Client: The target is a Hymenobacter secretion system C-terminal sorting domain-containing protein, or one domain of it: MLDRETGGQFVLGQNHPNPYWGETTVPFTLTNGGDVRLDLFDLAGRKVAGINRKGMRAGEHTIALNLSGLGLAAGQYVYQLQVTNSYGVYRQSKTMTAG

The starting design is a 67-residue minibinder: SEEIEIYIIQPKKKGETKKEIGKRFKKRKEIIKKGNPHLKMIGARPEVDDDNNIVFTFDFIEKEDEQ

Structure prediction before any mutation:
């Protein structure tokens, strides 16, 4: 079921630490190289920040999030990873919670 | 070299002037730049979107590895 969301193109990990205290790291693994967008949404569903990385290689990666550096209040956020490669566009979301 | 873009979306405050938005932008730019010392900032722009949000966008490329 969850593999259909990603199409086997990536594995999105849970951020750590979670709960977080200002900073947290989002791990993911790309099956194939491609472009990656990590979007953050608040509880109202509004996009509040994001990071685009183009031309990433296959393999294990992390994105470090400094929420205070992004100007975001402590709270619950949804993070969505979108991967675009030669096979298509795939996305999956998870939730992060402030400690 | 990989291209990296960081963007931040915040509501515009009622009555906020261009000068005040510019000050927020410059402060955020320095924080983002210092938080990414391994990247070279190649662009930075403030915008106001159709939903009355302030959008700060920062473009980077990776620096060469240092030994």
């Amino acid at each position: 079921m969850l593999d259909r969301e990603t199409g086997g193109q990536f594995v999105l990990g849970q951020n750590h630490p979670n709960p977080y205290w200002g900073e947290t790291t989002v791990p993911f693994t790309l099956t194939n190289g491609g472009d990656v967008r990590l979007d953050l949404f608040d509880l109202a569903g509004r996009k509040v920040a994001g990071i685009n990385r183009k031309g990433m290689r296959a393999g294990e990666h992390t994105i470090a999030l400094n929420l205070s550096g992004l100007g975001l209040a402590a709270g619950q956020y949804v993070y969505q990873l979108q991967v675009t490669n030669s096979y298509g566009v795939y996305r999956q979301s998870k939730t992060m919670t402030a400690g | 070299s990989e291209e990296i873009e960081i963007y931040i979306i915040q509501p515009k405050k009622k009555g906020e002037t261009k000068k005040e938005i510019g000050k927020r932008f410059k402060k955020r730019k320095e924080i983002i730049k210092k938080g990414n010392p391994h990247l070279k900032m190649i662009g930075a722009r403030p915008e106001v979107d159709d939903d009355n949000n302030i959008v700060f966008t920062f473009d980077f490329i990776e620096k060469e590895d240092e030994q």

Where do they meet?

Consultant: Every structure and outcome here is computed, not measured. The binder's first strand pairs with the target's backbone at Val48, Gly50 and Asn52, resting side chains against target residues including Lys47, Ile51, Arg53 and Leu70. The binder's first helix reaches target Ser68 and Gly69.

Client: Does threonine in place of Ile9, with alanine in place of Arg28, make the binder less effective?

Consultant: Yes, far less effective, by prediction. On the strand, Thr9 keeps its backbone pairing but trades packing against target Lys47 for a hydrogen bond. On the helix, Ala28 cannot supply arginine's hydrogen bonds to the target backbone at Ser68 and Gly69. Either loss could be responsible.

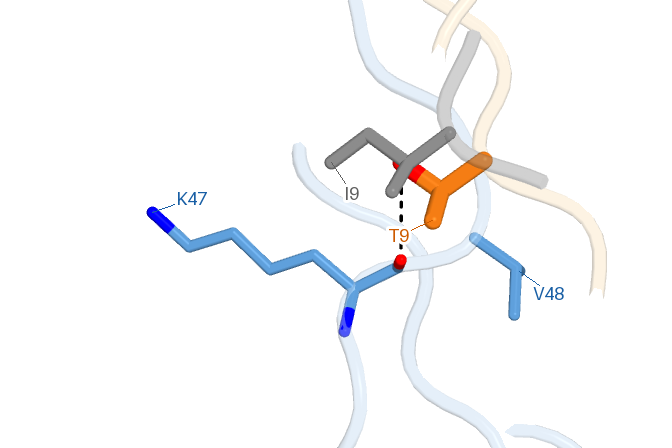
Threonine in place of Ile9 beside target Lys47 and Val48, with the old side chain gray, the new orange and target residues blue. In every panel, a dashed line is a polar contact in that particular model; the discussion ignores those that don't recur across predictions.

Client: With glutamine in place of Glu5 and tyrosine in place of Asn36, would the binder lose grip?

Consultant: No, its predicted grip would tighten, making this the current lead. Gln5 bonds to target Asn52 as glutamate does. Asn36, in a binder loop, has no lasting contact, whereas Tyr36 lies against target Ala64 and Asn66 and hydrogen-bonds to their backbone. That added foothold plausibly helps, though the mutations arrive together.

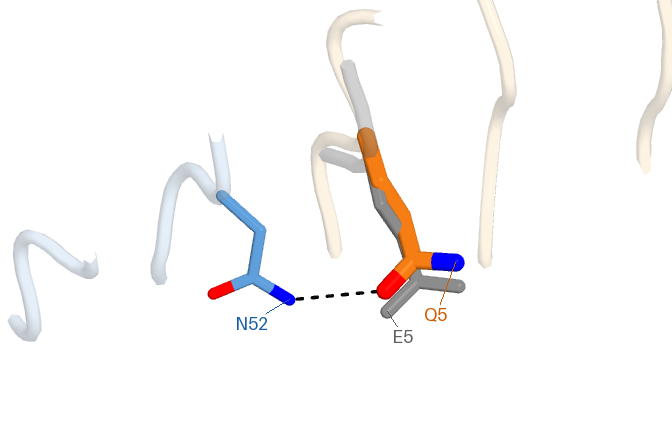
Glutamine in place of Glu5, beside target Asn52.

Client: Gain, loss or no change from asparagine in place of Ile4 and alanine in place of Gln5?

Consultant: A large predicted loss. Asn4 gives up packing against target Arg53 for a hydrogen bond to the Lys54 backbone, while Ala5 retains only its backbone bond to target Asn52. Strand pairing apparently needs support from side chains.

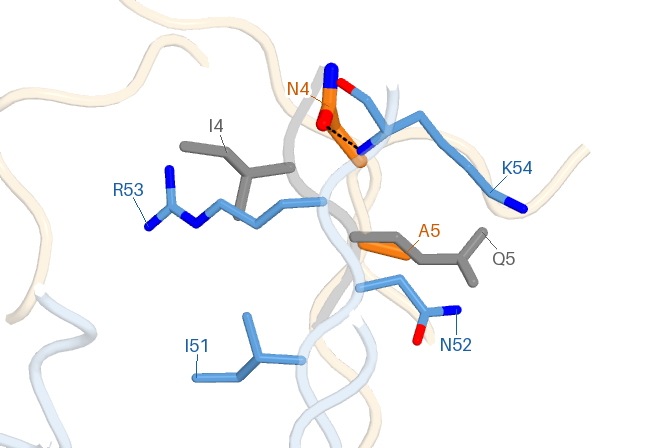
Asparagine in place of Ile4 and alanine in place of Gln5, near target Asn52, Arg53 and Lys54.

Client: True or false: tyrosine in place of Ile9, with methionine in place of Gln10, weakens binding.

Consultant: True, modelled binding is weaker. Tyr9 preserves the contacts with target Lys47 and Val48, and Met10 loses only a glancing touch on target Gly71. The contacts don't explain the decline.

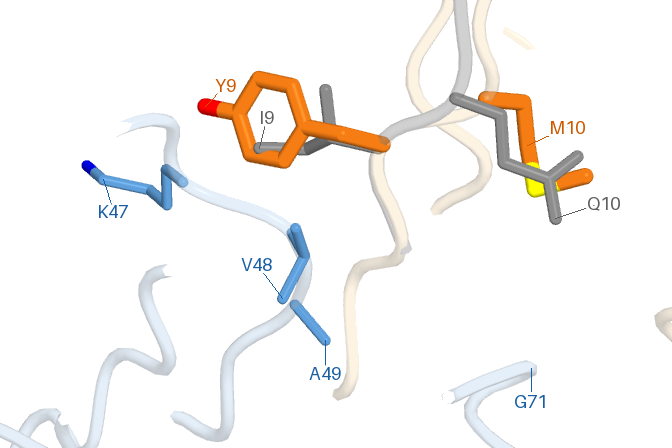
Tyrosine in place of Ile9 and methionine in place of Gln10, near target Lys47, Val48 and Gly71.

Client: Does aspartate in place of both Gly35 and Glu62 render the binder less effective?

Consultant: Yes, it is expected to bind less well. On the helix, Asp35 turns a faint contact with target Asn66 into packing and a hydrogen bond, but neighboring Tyr36 loses part of its hold. On the third strand, Asp62 no longer brushes target Arg53. The new contact may come at the tyrosine's expense.

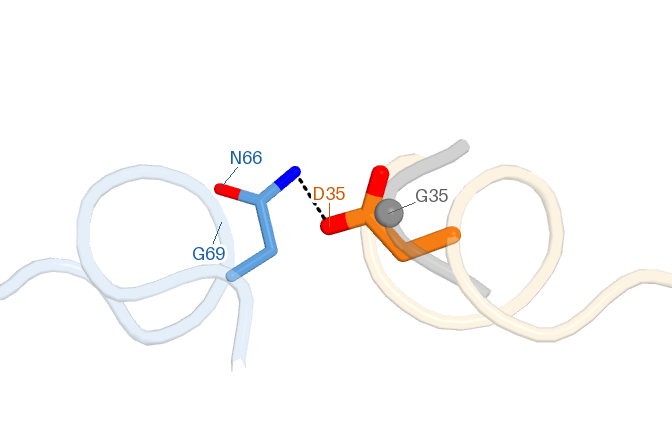
Aspartate in place of Gly35, near target Asn66 and Gly69.

Client: Would a variant with leucine in place of Ile6 and glutamine in place of Arg28 lose grip?

Consultant: Yes, its computed grip would loosen greatly. Leu6 still meets target Ile51 and adds Leu70, while Gln28 bonds to the target backbone at Gly69 instead of Ser68. Binder Tyr36 also loses target Ala64. Altered side-chain shapes may shift the fit, but neither mutation can be singled out.

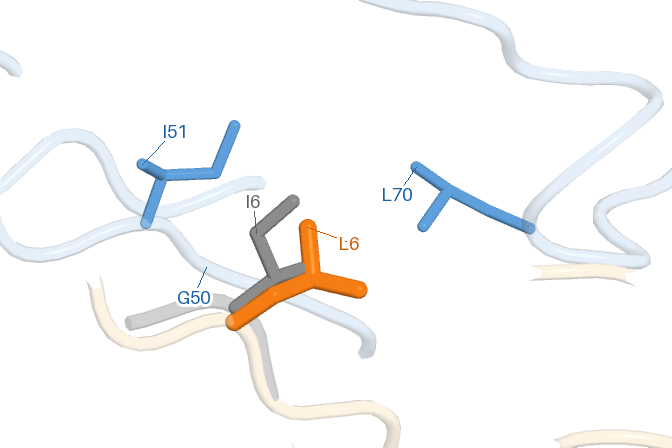
Leucine in place of Ile6, near target Ile51 and Leu70.

Client: Isoleucine in place of Tyr7 and alanine in place of Ile31: gain, loss or no change?

Consultant: A predicted gain, and this becomes the current lead. Ile7 keeps the backbone bond to target Gly50 but sheds tyrosine's packing and its hydrogen bond to target Asp39. Binder position 31 only grazes the target either way, while Ile32 beside it gains contact with target Leu70. Smaller side chains may let the helix settle better.

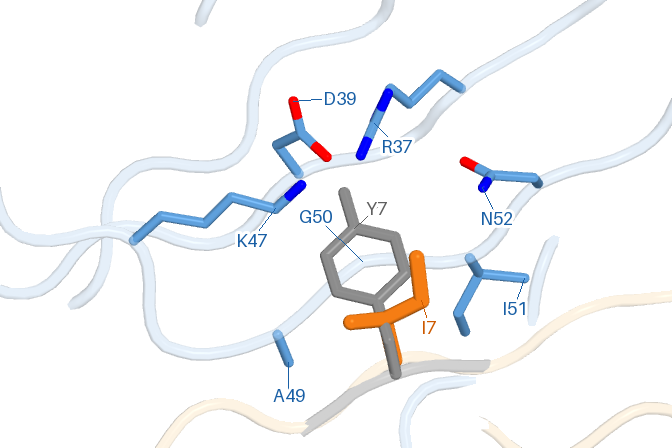
Isoleucine in place of Tyr7, near target Asp39, Ala49 and Gly50.

Client: True or false: tyrosine in place of Ile8 and arginine in place of Ile9 make a weaker binder.

Consultant: True, according to the prediction. Tyr8 still rests on target Leu70. Arg9 hydrogen-bonds to the backbone of target Lys47 but stops packing against that residue, much as threonine does. Lost nonpolar contact could matter, as could the extra bulk at binder position 8.

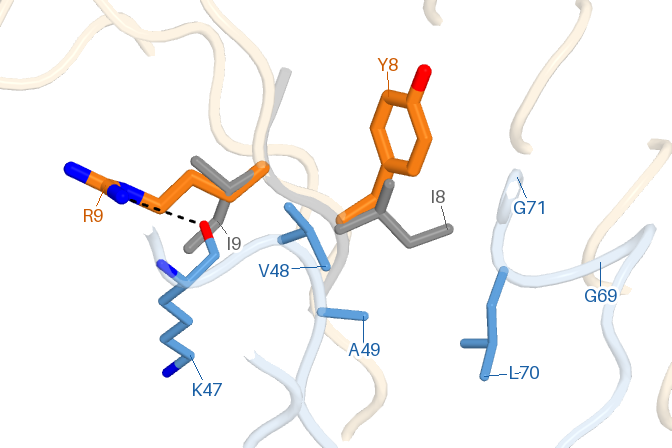
Tyrosine in place of Ile8 and arginine in place of Ile9, near target Lys47, Val48 and Leu70.

Client: Is the binder less effective with asparagine in place of Glu2 and leucine in place of Ile32?

Consultant: No, it is predicted to be about equally effective, so the current lead stays. Leu32 covers target Gly69 and Leu70 as isoleucine does. Asn2 loses faint contacts, and binder Ser1 adds backbone bonds to target Lys54 and Gly55 without evident benefit.

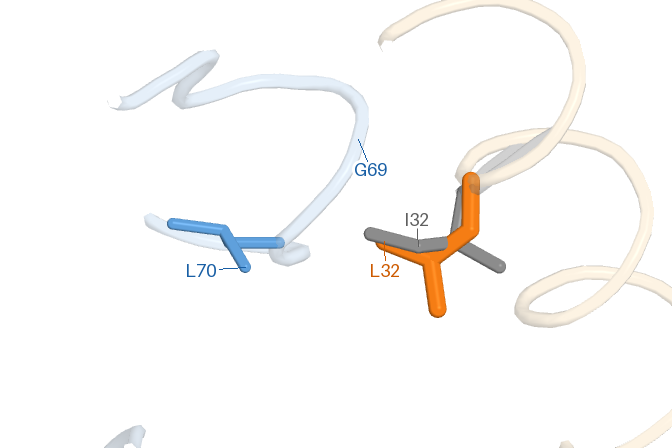
Leucine in place of Ile32, beside target Gly69 and Leu70.

Client: If the binder had alanine in place of Gly35 and lysine in place of Glu64, would its grip loosen?

Consultant: No, the modelled grip stays about the same, and neither mutation is kept. Ala35 sets its methyl group against target Asn66, which glycine only skims. Binder position 64, in a loop, has no stable target contact with either charge.

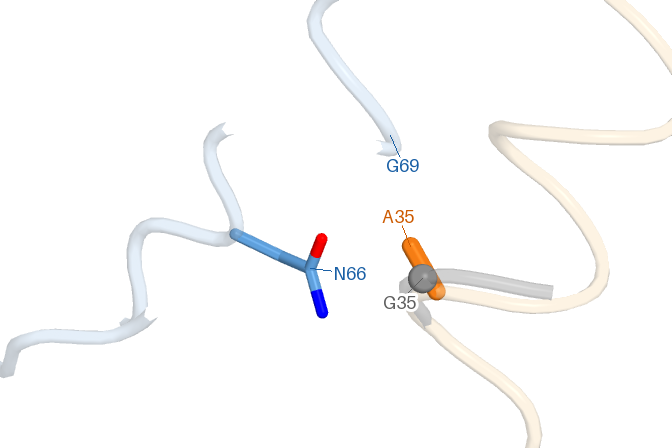
Alanine in place of Gly35, near target Asn66 and Gly69.

Client: Gain, loss or no change from lysine in place of Gln10 with leucine in place of Ile32?

Consultant: Essentially no predicted change, so the current lead stands. Lys10 turns a marginal contact with target Gly71 into packing and a hydrogen bond, and Leu32 again matches isoleucine. A salt bridge from binder Glu62 to target Arg53 disappears, perhaps offsetting the addition.

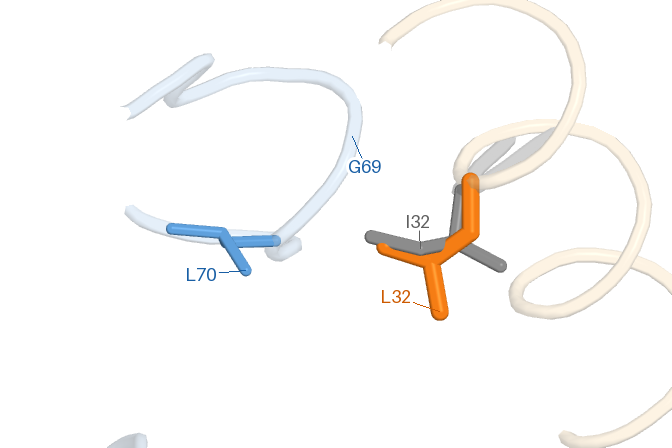
Leucine in place of Ile32, with target Gly69 and Leu70.

Client: True or false: aspartate in place of Glu2 and arginine in place of Tyr36 weaken binding.

Consultant: True, computed binding is far weaker. Asp2 remains at the fringe, but Arg36 keeps none of tyrosine's contacts with target Ala64 and Asn66, and binder Ile32 loses target Gly69. A flexible, charged chain seems a poor substitute for the ring.

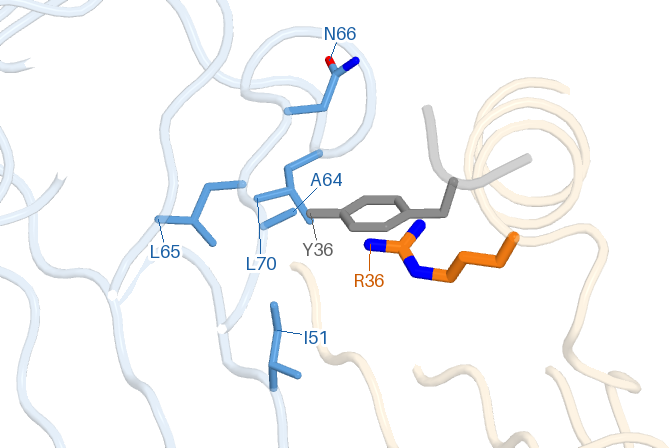
Arginine in place of Tyr36, near target Ala64 and Asn66.

Client: Does phenylalanine in place of Ile32, with isoleucine in place of Tyr36, make binding less effective?

Consultant: Yes, much less effective in the prediction. Phe32 loses target Leu70 and scarcely reaches Gly69, Ile36 makes no lasting contact, and binder Ile6 comes off target Ile51. Phenylalanine may be too bulky here, while isoleucine lacks tyrosine's reach and hydroxyl.

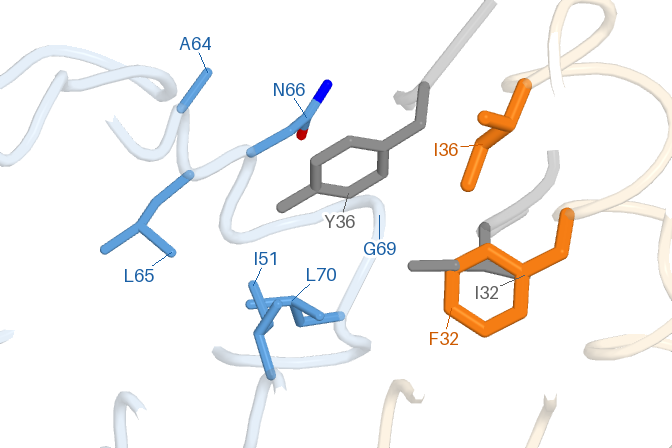
Phenylalanine in place of Ile32 and isoleucine in place of Tyr36, near target Ala64, Asn66, Gly69 and Leu70.

Client: Would valine in place of Ile8 and leucine in place of Ile32 cost the binder its grip?

Consultant: No, its expected grip is about the same, and the current lead is unchanged. Both residues still meet target Leu70, although binder Glu62 loses its salt bridge. This patch appears to accept similar aliphatic side chains.

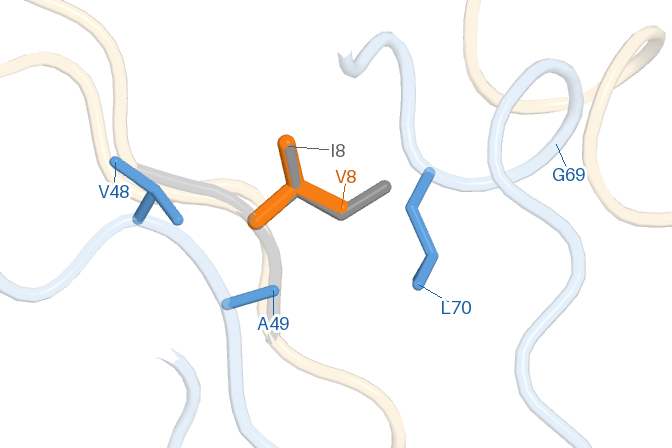
Valine in place of Ile8, near target Val48 and Leu70.

Client: Glutamine in place of Glu2 and aspartate in place of Ile9: gain, loss or no change?

Consultant: A predicted loss. Gln2 gains hydrogen bonds to target Arg53 and Lys54, and Asp9 retains the contacts with target Lys47 and Val48, so contacts alone don't account for it. One possibility is the cost of partly shielding a carboxylate from water.

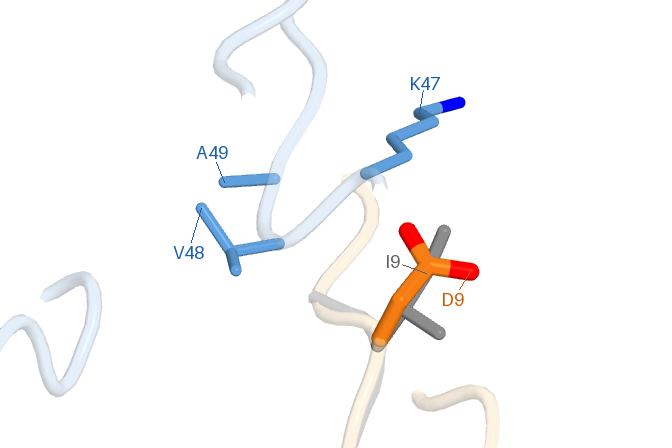
Aspartate in place of Ile9, beside target Lys47 and Val48.

Client: True or false: valine in place of Ile8 with asparagine in place of Tyr36 gives a weaker binder.

Consultant: True, far weaker as modelled. Val8 still touches target Leu70, but Asn36 loses the hold on target Ala64 and Asn66. Since the valine is tolerated alongside Leu32, removing the tyrosine is the likely cause.

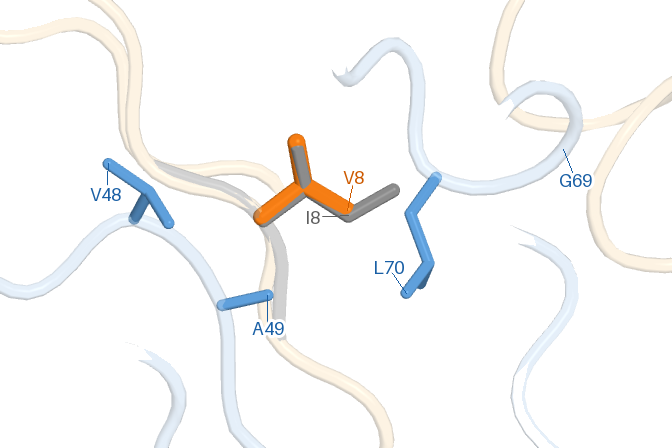
Valine in place of Ile8, with target Val48 and Leu70.

Client: Do aspartate in place of Glu2 and leucine in place of Ile7 make the binder less effective?

Consultant: No, predicted binding is about equal, and neither is carried forward. Asp2 loses only slight contacts. Leu7 keeps the bond to target Gly50, which runs between backbones and is available to either side chain.

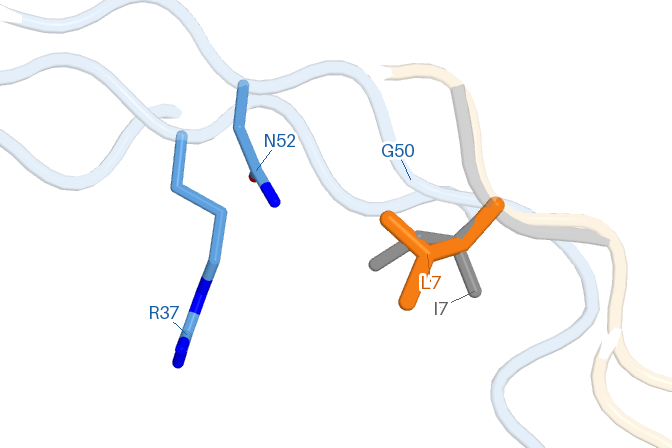
Leucine in place of Ile7, near target Arg37, Gly50 and Asn52.

Client: With glutamate in place of Ile8 and leucine in place of Tyr36, would the binder lose grip?

Consultant: Yes, its predicted grip would loosen sharply. Its placement on the target is too uncertain to describe contacts. Plausibly, a charge suits target Leu70 poorly, and leucine cannot reproduce tyrosine's hydrogen bonds to target Ala64 and Asn66.

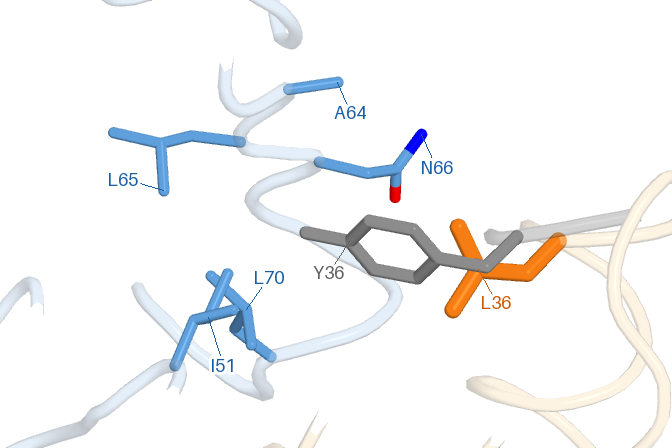
Leucine in place of Tyr36, laid onto the earlier design's pose near target Ala64 and Asn66.

Client: Which design comes out best overall?

Consultant: The one carrying Gln5, Ile7, Ala31 and Tyr36: SEEIQIIIIQPKKKGETKKEIGKRFKKRKEAIKKGYPHLKMIGARPEVDDDNNIVFTFDFIEKEDEQ

It is predicted to bind far better than the starting design, and its interface is modelled with confidence.

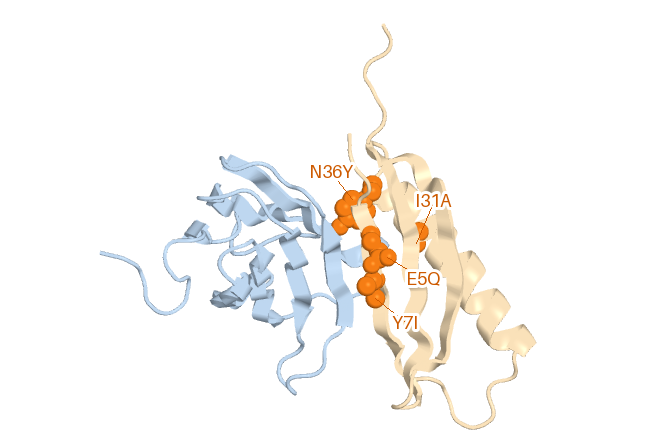
The final complex, with the target pale blue, the binder pale orange and side chains that differ from the start as orange spheres.

Client: So what does this target want from a binder?

Consultant: The predictions favor a strand paired with target Val48, Gly50 and Asn52, carrying mostly aliphatic side chains. Binder Ile4 lies on target Arg53, Ile6 on target Ile51, and Ile9 on target Lys47 and Val48; arginine and lysine have nonpolar stems that suit such packing. Binder Gln5 adds a hydrogen bond to target Asn52. Binder position 7 accepts isoleucine or leucine, and position 8 isoleucine or valine.

Beyond that strand, they favor binder Arg28 bonding to the target backbone at Ser68 and Gly69, and isoleucine or leucine at position 32 against target Leu70. The best-supported preference is binder Tyr36, offering both a ring and a hydroxyl to target Ala64 and Asn66. The salt bridge from binder Glu62 looks dispensable.

They argue against replacing binder Tyr36, Ile9 or Arg28, and more tentatively against changing Ile4 or Ile6, putting aromatics at 8 or 32, or putting acids at 8 or 35. Because the mutations come in pairs, each preference is an inference. Extra hydrogen bonds at the edges bring no evident benefit, so the predictions favor preserving the central fit.